Side-chain changes in a nanobody against a Tyr recombinase domain

The target was a Tyr recombinase domain-containing protein from Actinomycetes, and the binder was a nanobody. Structures and binding changes alike came from a computational model judging predicted interfaces, not from measurement.

Target sequence: MRDIIEVMLGTATRIGEALAIRQCDVDLAADPPRVSITGTLVVHNGASVFRQEHPKTHESNRVIALPLFAVDVIRGRLELIDPDDDEHLLFFTRNGTPLTPHNVSGE

Starting nanobody: EVQLQASGGGLVQAGGSLRLSCAASRSFYGVYLMGWYRQAPGKQRELVASITFSGRTKYPDSVKGRFAISRDNAENTVYLQMNSLKPEDTAVYYCNTRYGSNRQFWGQGTQVTVSS

Backbone model:
């Protein structure tokens, strides 16, 4: 929960966009470190959640320079992921499945 | 751009020890995972040790208990202590750092040869 909020604050993203960030969207070697926002999580029929990638020309596609507190959070999330699974989400359930925006907000 | 310089390889008799070093040209701050890999002739490159930014380590069974990875953030250096070496440990050893987005960097290999 807290990590997701910090990433949203550091990236100025909506919750669906933050939950859709993948390992391959992160570049901590860049100066400054950055993340690409290329999709959002979509709830289908109230039960299934999947990542919907933005069309390449969509104006919601953007690259965001990360403040240091967001770098710290994202680095910690990357440690939990198979480094060779490029498309793995940064945030996931205990079972490795996508989080829903509804479940995270808890409101 | 990140450059990694691996050193410390050499010839050692079975049962001996070596310490490999891998120095980075810039800060490890953005590195979430560092590792040592090895490749023997005719074989695929394999992980022998990894360490996360938080200090959590991982080893395959073939080296567990004999090899220890560590890091020195002040020197931007990662180490591999290799004890109780066996002839099957003979390989070129490579260090690696990862920054996400498949941004990973490899050092030049250092040869380790273990004689019986």
């Amino acid at each position: 929960m807290r990590d997701i909020i910090e990433v949203m604050l550091g990236t100025a993203t909506r919750i669906g966009e933050a939950l859709a960030i993948r390992q391959c969207d992160v570049d901590l070697a860049a100066d400054p470190p950055r993340v690409s926002i290329t999709g959002t999580l979509v709830v289908h029929n109230g039960a299934s959640v999947f990542r919907q990638e933005h069309p390449k020309t969509h104006e919601s596609n953007r690259v965001i320079a990360l403040p240091l507190f967001a770098v710290d959070v994202i680095r910690g999330r990357l440690e939990l992921i198979d480094p060779d699974d490029d498309e793995h989400l940064l945030f996931f359930t205990r079972n490795g499945t996508p989080l829903t925006p509804h479940n995270v907000s808890g409101e | 751009e990140v450059q990694l310089q691996a050193s410390g390889g050499g010839l050692v008799q079975a049962g001996g020890s070596l310490r490999l070093s891998c120095a980075a040209s810039r800060s490890f701050y953005g590195v979430y995972l560092m590792g040592w890999y090895r490749q023997a002739p005719g074989k695929q490159r394999e992980l022998v040790a990894s360490i996360t930014f938080s200090g959590r380590t991982k080893y395959p069974d073939s080296v567990k208990g004999r090899f220890a990875i560590s890091r020195d953030n002040a020197e931007n250096t990662v180490y591999l202590q290799m004890n109780s070496l066996k002839p099957e440990d003979t390989a070129v050893y490579y260090c690696n750092t990862r920054y996400g987005s498949n941004r990973q960097f490899w050092g030049q290999g250092t040869q380790v040869t273990v004689s019986s």

Residues are numbered sequentially along each chain, without an antibody numbering scheme. The starting design lay across a target helix and nearby loops. Its CDR1 and CDR2 met the helix from target L68 to E79, while CDR3 reached target C24, D27 to A29, P83 and D84. Each variant was made from the best design so far, called the parent, and compared with it. All changes were in the binder.

1. V31->A shortened a CDR1 side chain that only grazed target R75. Predicted binding improved, and this variant became the parent. Alanine grazed R75 just as valine had, so the contacts did not explain the gain.

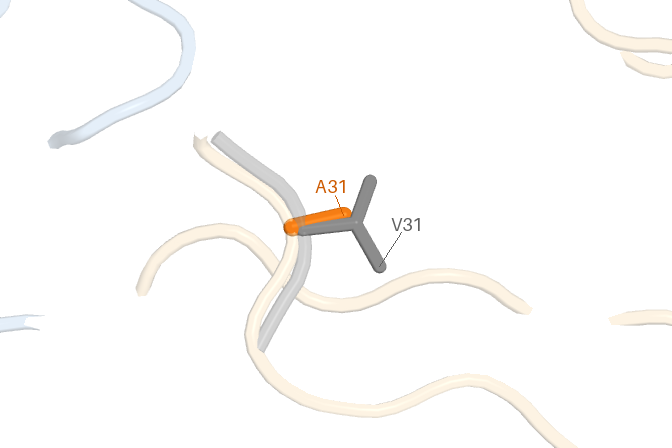
V31->A, with no target residue near enough to draw; close-ups show old side chains in gray, new ones in orange and target residues in blue. Dashes in these pictures mark polar contacts in a single prediction; the text goes by what most predictions agree on, which may be fewer bonds.

2. Y99->P replaced a CDR3 tyrosine that rested on target L28 and A29 and shared a backbone-to-backbone hydrogen bond with L28. Predicted binding was greatly reduced, and no reliable pose emerged. Proline has no backbone NH and restricts the chain, so it probably disrupted that pairing as well as removing the aromatic ring.

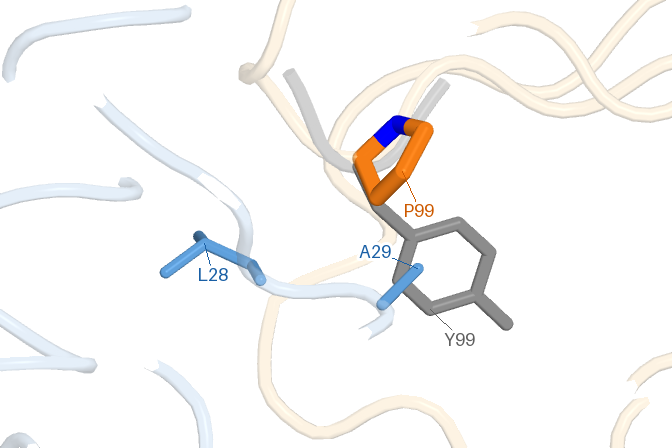
Y99->P beside target L28 and A29.

3. R26->K, G30->K and F105->H came together. Binder R26 had hydrogen-bonded to the backbone of target A29, G30 had skimmed target L28 and R75, and F105 had leaned on A29. The set reduced predicted binding. K26 held no steady contact, K30 only brushed its neighbors, and H105 scarcely reached A29. Hydrogen bonds from binder Y29 to target D72 and binder S101 to target C24 also disappeared, so the cost may have been spread widely.

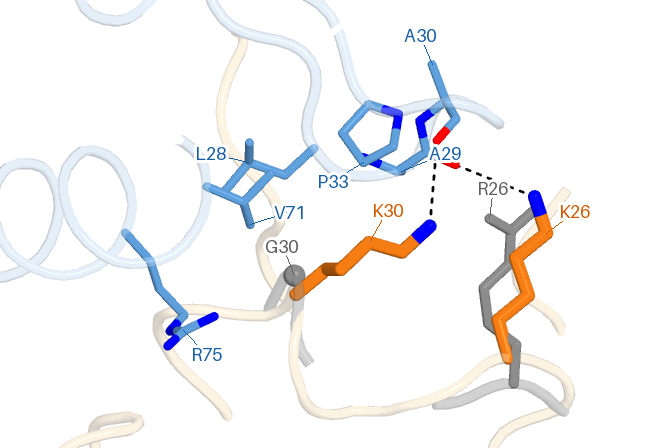
G30->K and R26->K near target L28, A29, A30, P33, V71 and R75.

4. Y29->R, G30->I and F53->M were combined. Binder Y29 had packed on target L68 and V71 and hydrogen-bonded to D72 and R75. G30 had touched little, while F53 had lain on target R75 and bonded through its backbone to E79. Predicted binding was sharply reduced, with no dependable placement. Losing two aromatic rings along the helix was one plausible cause.

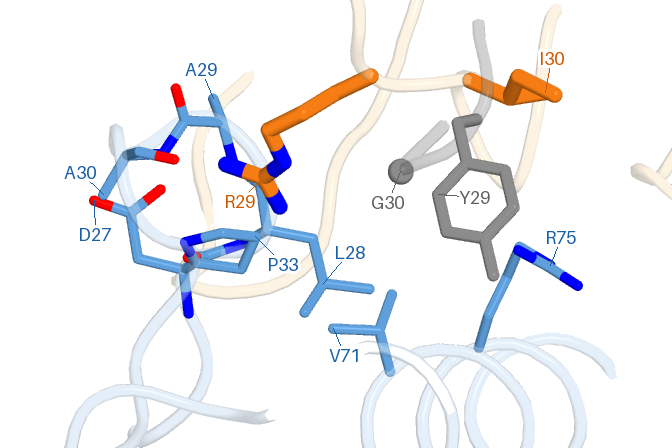
Y29->R and G30->I overlaid on the parent's pose, near target D27 to A30, P33, V71 and R75.

5. G30->Y, F53->W and S101->N touched all three CDRs. Binder G30 had made only glancing contacts, F53 had met target R75 and E79, and S101 had packed on target Q23 and D86 and hydrogen-bonded to the C24 backbone. Predicted binding improved, making this the new parent.

Y30 covered a hydrophobic patch of target L28, P33, L68 and V71, taking over the last two from binder Y29. W53 kept the old contacts, and N101 paired its backbone with target Q23 and V26 and packed on D27. Binder R26 gained bonds to the target backbone at L28 and A30, and binder N102 settled on target C24. Both added burial and backbone pairing may have helped, but this variant could not separate them.

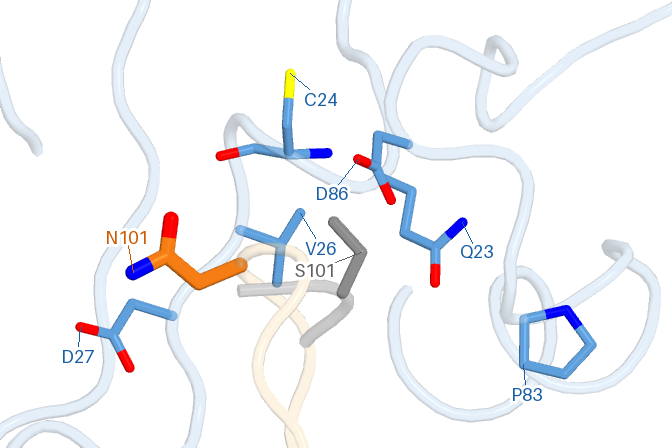
S101->N among target Q23, C24, V26, D27, P83 and D86.

6. R26->W, Y30->D and N101->Y altered the binder's hydrogen bonds to target L28 to A30, its cover for the hydrophobic patch, and its pairing with target Q23 and V26, respectively. Predicted binding was heavily reduced, and the model could not place the nanobody confidently. Burying aspartate among hydrocarbon side chains is costly, though the two bulky replacements may also have mattered.

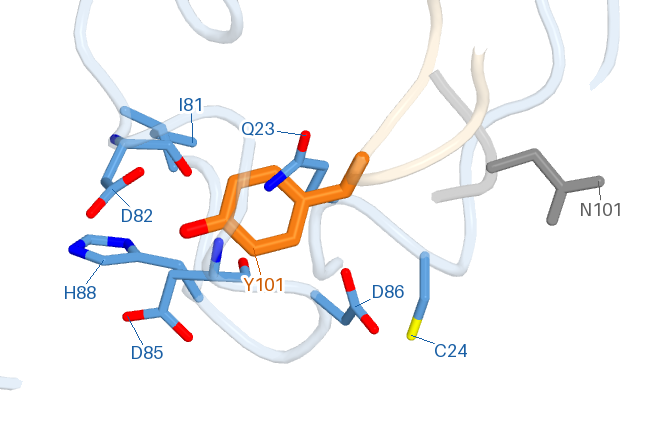
N101->Y overlaid on the parent's pose, near target Q23, C24, I81, D82, D85, D86 and H88.

7. Y29->F, Y30->M and R98->L were tried together. Binder Y29 had bonded to target D72 and R75, Y30 had covered the patch, and R98 had contacted target P83 and formed a salt bridge with D84. The result was a large reduction in predicted binding, without a trustworthy pose. Phenylalanine lacks a hydroxyl and leucine a charge, so two polar links were probably lost along with the ring at 30.

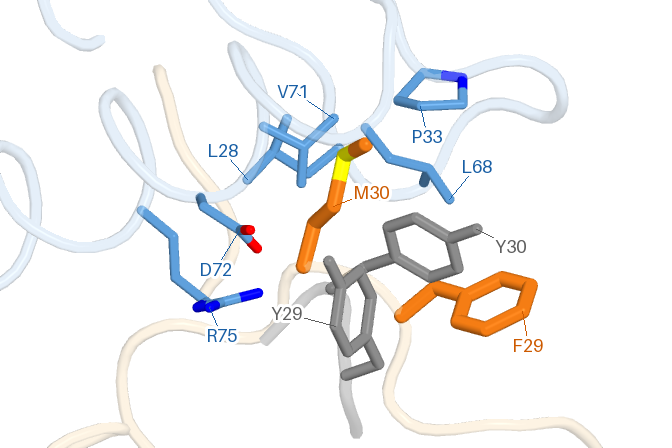
Y30->M and Y29->F overlaid on the parent's pose, near target L28, P33, L68, V71, D72 and R75.

8. Y32->F removed the hydroxyl from a residue that hydrogen-bonded to target Q23 and packed on L78 and E79. Predicted binding was essentially unchanged, and the parent was kept. F32 retained the packing and added target P83, while binder N102 gained a hydrogen bond to target D86. The Q23 bond seemed dispensable, or was offset by these gains.

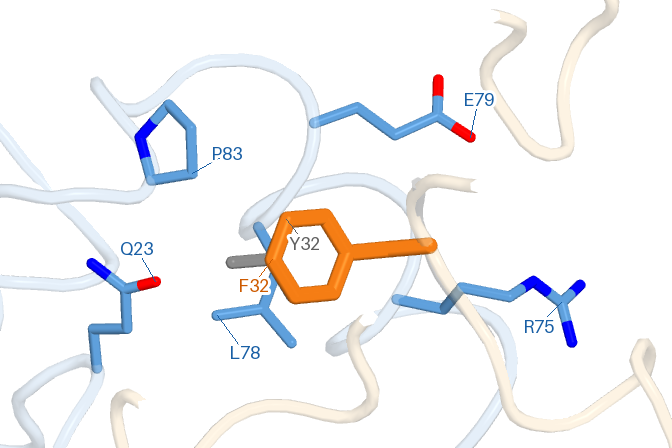
Y32->F beside target Q23, R75, L78, E79 and P83.

9. N101->S restored the starting residue where asparagine had paired with the backbone of target Q23 and V26 and touched D27. This reduced predicted binding. Serine packed on target Q23 and D86 without the pairing, and binder N102 lost its packing on target C24 and D86. The single change showed that asparagine contributed, perhaps by favoring a loop shape that brought the backbones together.

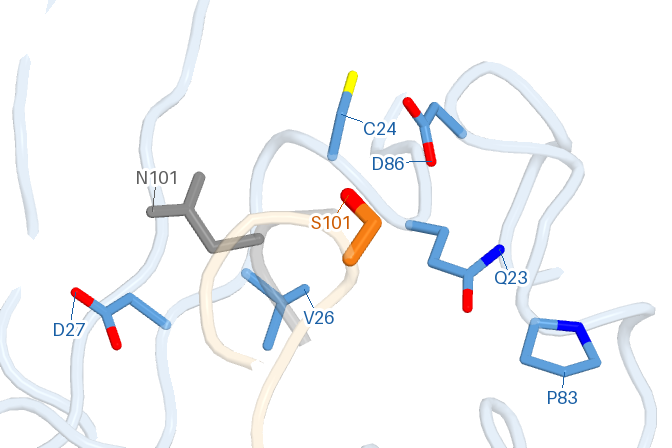
N101->S among target Q23, C24, V26, D27, P83 and D86.

10. R26->Y, R56->N and F105->W came as a set. Binder R26 had bonded to target L28 to A30, R56 had formed a hydrogen bond and salt bridge with target E79, and F105 had rested on target A29. Predicted binding stayed about the same, so the parent remained. Y26 still packed on A29 and bonded to the A30 backbone, but N56 had no lasting contact and W105 only grazed A29. Neither arginine appeared essential, although opposing effects could have canceled.

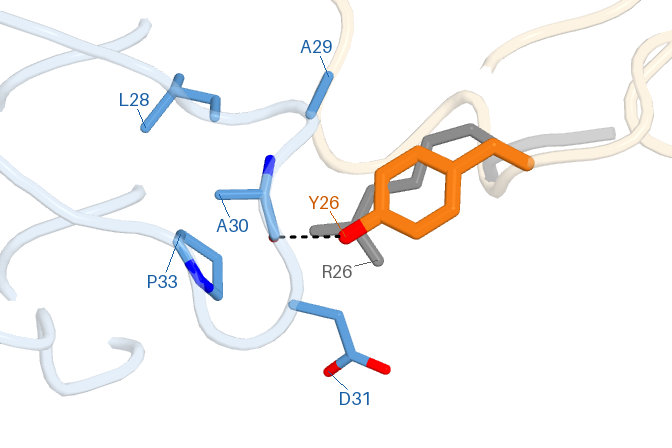
R26->Y beside target L28 to D31 and P33.

11. R26->E, R56->K and N102->V replaced residues that had met target L28 to D31, E79, and C24 with D86, respectively. Predicted binding was strongly reduced. The pose shifted, E26 and K56 made no stable contacts, V102 just brushed target V26, and binder N101 lost its backbone pairing. Glutamate cannot donate hydrogen bonds as arginine does and may have been repelled by target D31, but its share of the loss was not isolated.

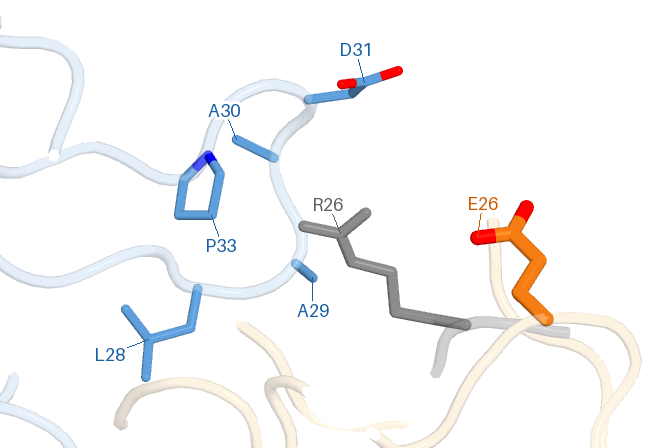
R26->E beside target L28 to D31 and P33.

12. W53->E put an acid in place of the ring that lay on target R75, at a position whose backbone bonded to E79. Predicted binding was reduced. E53 kept both contacts and even formed a salt bridge with R75, but it also brought its charge close to E79. That repulsion, with the loss of a broad aromatic face, probably outweighed the new ion pair.

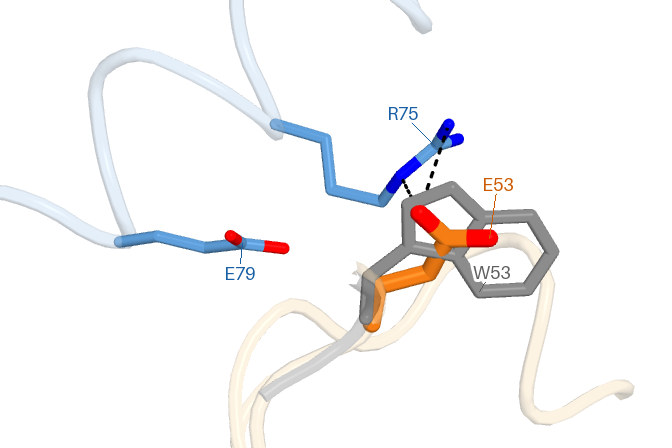
W53->E beside target R75 and E79.

13. Y30->G, N101->S and N102->S shrank the residues on the hydrophobic patch, on target Q23 and V26, and on target C24 and D86. A large reduction in predicted binding followed. G30 left most of the patch, S101 bonded to D86 but lost the pairing, and S102 hardly touched C24. Binder R26 also lost two hydrogen bonds. The drop exceeded that of N101->S alone, suggesting that Y30, N102 or both contributed.

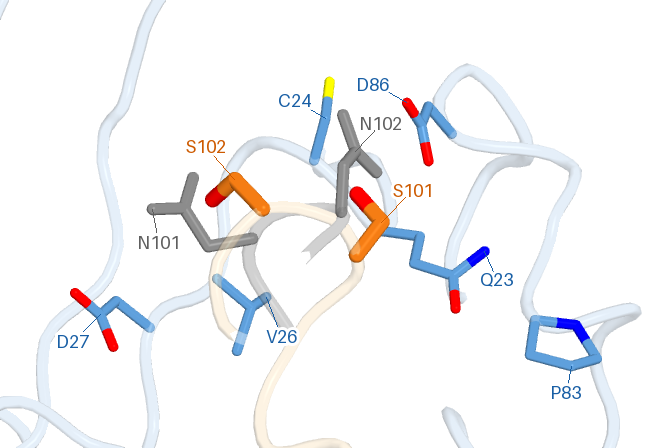
N101->S and N102->S among target Q23, C24, V26, D27, P83 and D86.

14. Y29->R, W53->M and S54->F all faced the helix. Binder Y29 had bonded to target D72 and R75, W53 had lain on R75, and S54 had bonded to target E79 through both backbone and side chain. Predicted binding was severely reduced, and no convincing pose was found. Variant 4 had also carried R29 and M53, making that pair a suspect, though F54 could have added crowding.

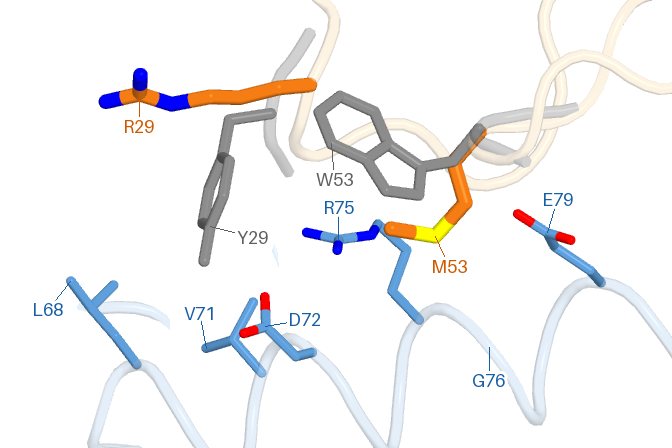
Y29->R and W53->M overlaid on the parent's pose, near target L68, V71, D72, R75, G76 and E79.

15. Y30->F, S54->R and Y99->F changed residues on the hydrophobic patch, on target E79, and on target L28 and A29. Together they greatly reduced predicted binding. Both phenylalanines kept the tyrosines' contacts, whereas R54 merely packed on E79 without serine's hydrogen bonds. Binder Y29 lost its bond to target D72, and binder R26 lost two of its own. Position 54 was the likeliest cause, but the missing hydroxyls could not be ruled out.

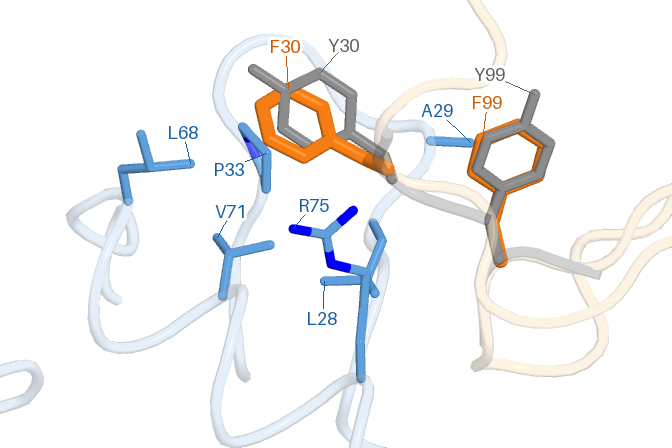
Y30->F and Y99->F near target L28, A29, P33, L68, V71 and R75.

16. Y29->V, Y30->E and R56->Y replaced the binder's partners for target D72, the hydrophobic patch and target E79. Predicted binding was much reduced, leaving the pose uncertain. As in variant 6, an acid probably suited the patch poorly, and valine could not supply a side-chain hydrogen bond to D72.

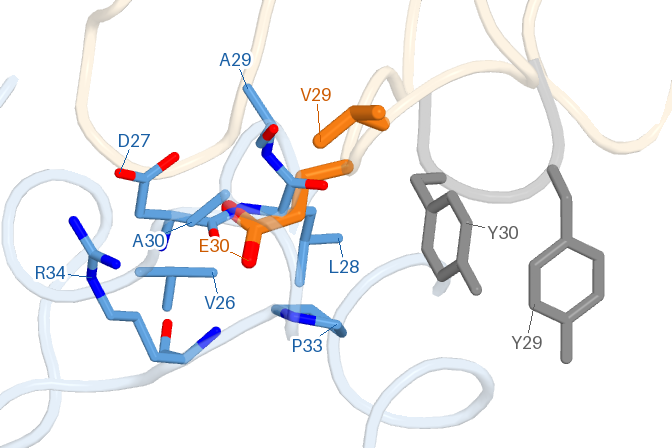
Y30->E and Y29->V overlaid on the parent's pose, near target V26 to A30, P33 and R34.

17. Y30->W, L33->A and R56->E altered the ring on the patch, a leucine resting on target P83, and the arginine paired with target E79. The combination sharply reduced predicted binding and gave no reliable pose. A bulkier ring, lost packing and an acid facing an acid were all possible causes.

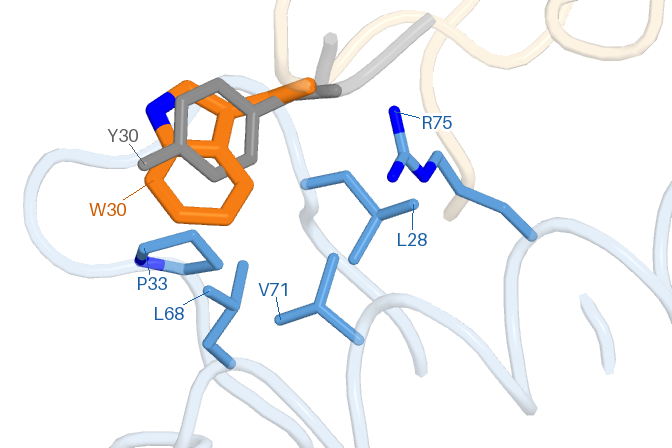
Y30->W beside target L28, P33, L68, V71 and R75.

18. Y30->W alone enlarged the ring that sat on target L28, P33, L68 and V71. Predicted binding was again greatly reduced, with no settled pose, so this change could have accounted for variant 17 by itself. Tyrosine and phenylalanine had both fitted the patch, suggesting that tryptophan was too wide.

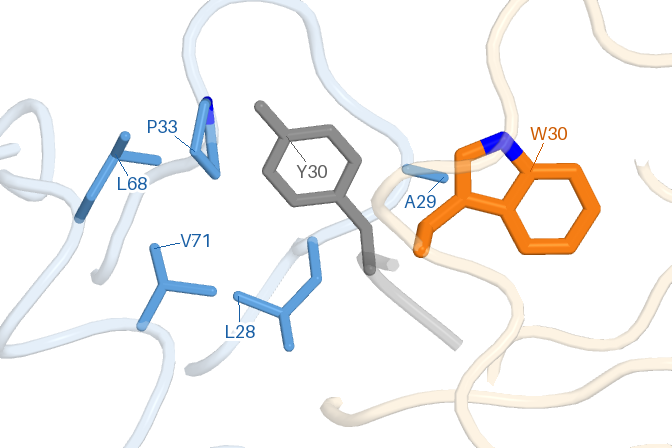
Y30->W overlaid on the parent's pose, near target L28, A29, P33, L68 and V71.

19. S54->Y replaced the serine that hydrogen-bonded twice to target E79. Predicted binding was reduced by a wide margin, and the nanobody could not be placed with confidence. Phenylalanine and arginine here had also accompanied large losses, so the position probably needed a small residue close against the helix.

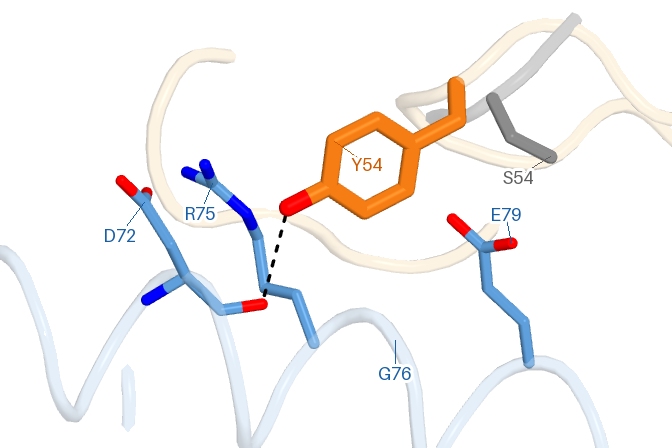
S54->Y overlaid on the parent's pose, near target D72, R75, G76 and E79.

The best design was variant 5, carrying V31->A, G30->Y, F53->W and S101->N. Its predicted binding was greatly improved over the start, and its modelled interface was moderately confident.

Final nanobody: EVQLQASGGGLVQAGGSLRLSCAASRSFYYAYLMGWYRQAPGKQRELVASITWSGRTKYPDSVKGRFAISRDNAENTVYLQMNSLKPEDTAVYYCNTRYGNNRQFWGQGTQVTVSS

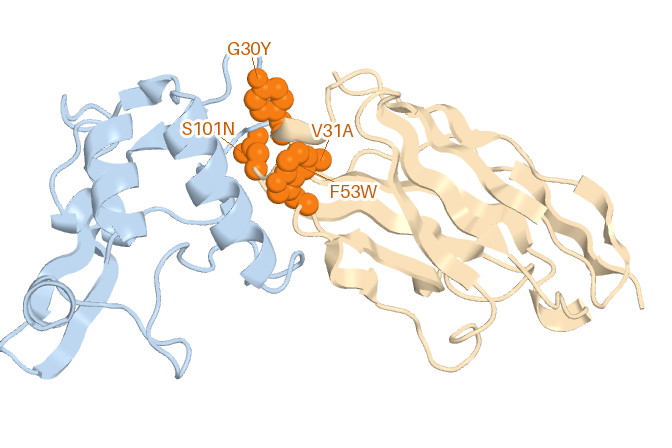
The final complex, with the target in pale blue, the binder in pale orange and side chains that differ from the start as orange spheres.

The predictions favored a binder that covered the target's L28, P33, L68 and V71 patch with tyrosine at position 30, beside a small alanine at 31. Along the helix, they favored an aromatic ring at binder 53 on target R75 and a small hydrogen-bonding serine at 54 against target E79. In CDR3, they favored Y99 and N101, whose backbones paired with the target stretch from Q23 to L28. Binder Y29 on target D72, R98 on target D84 and N102 on target C24 looked worth keeping, though none was changed alone. Binder positions 26, 32, 56 and 105 tolerated some substitutions.

The clearest things to avoid in the binder were tryptophan at 30, glutamate at 53, bulk at 54, proline at 99 and a return to serine at 101. Acids at binder 26, 30 and 56 were also suspect, but appeared only alongside other changes.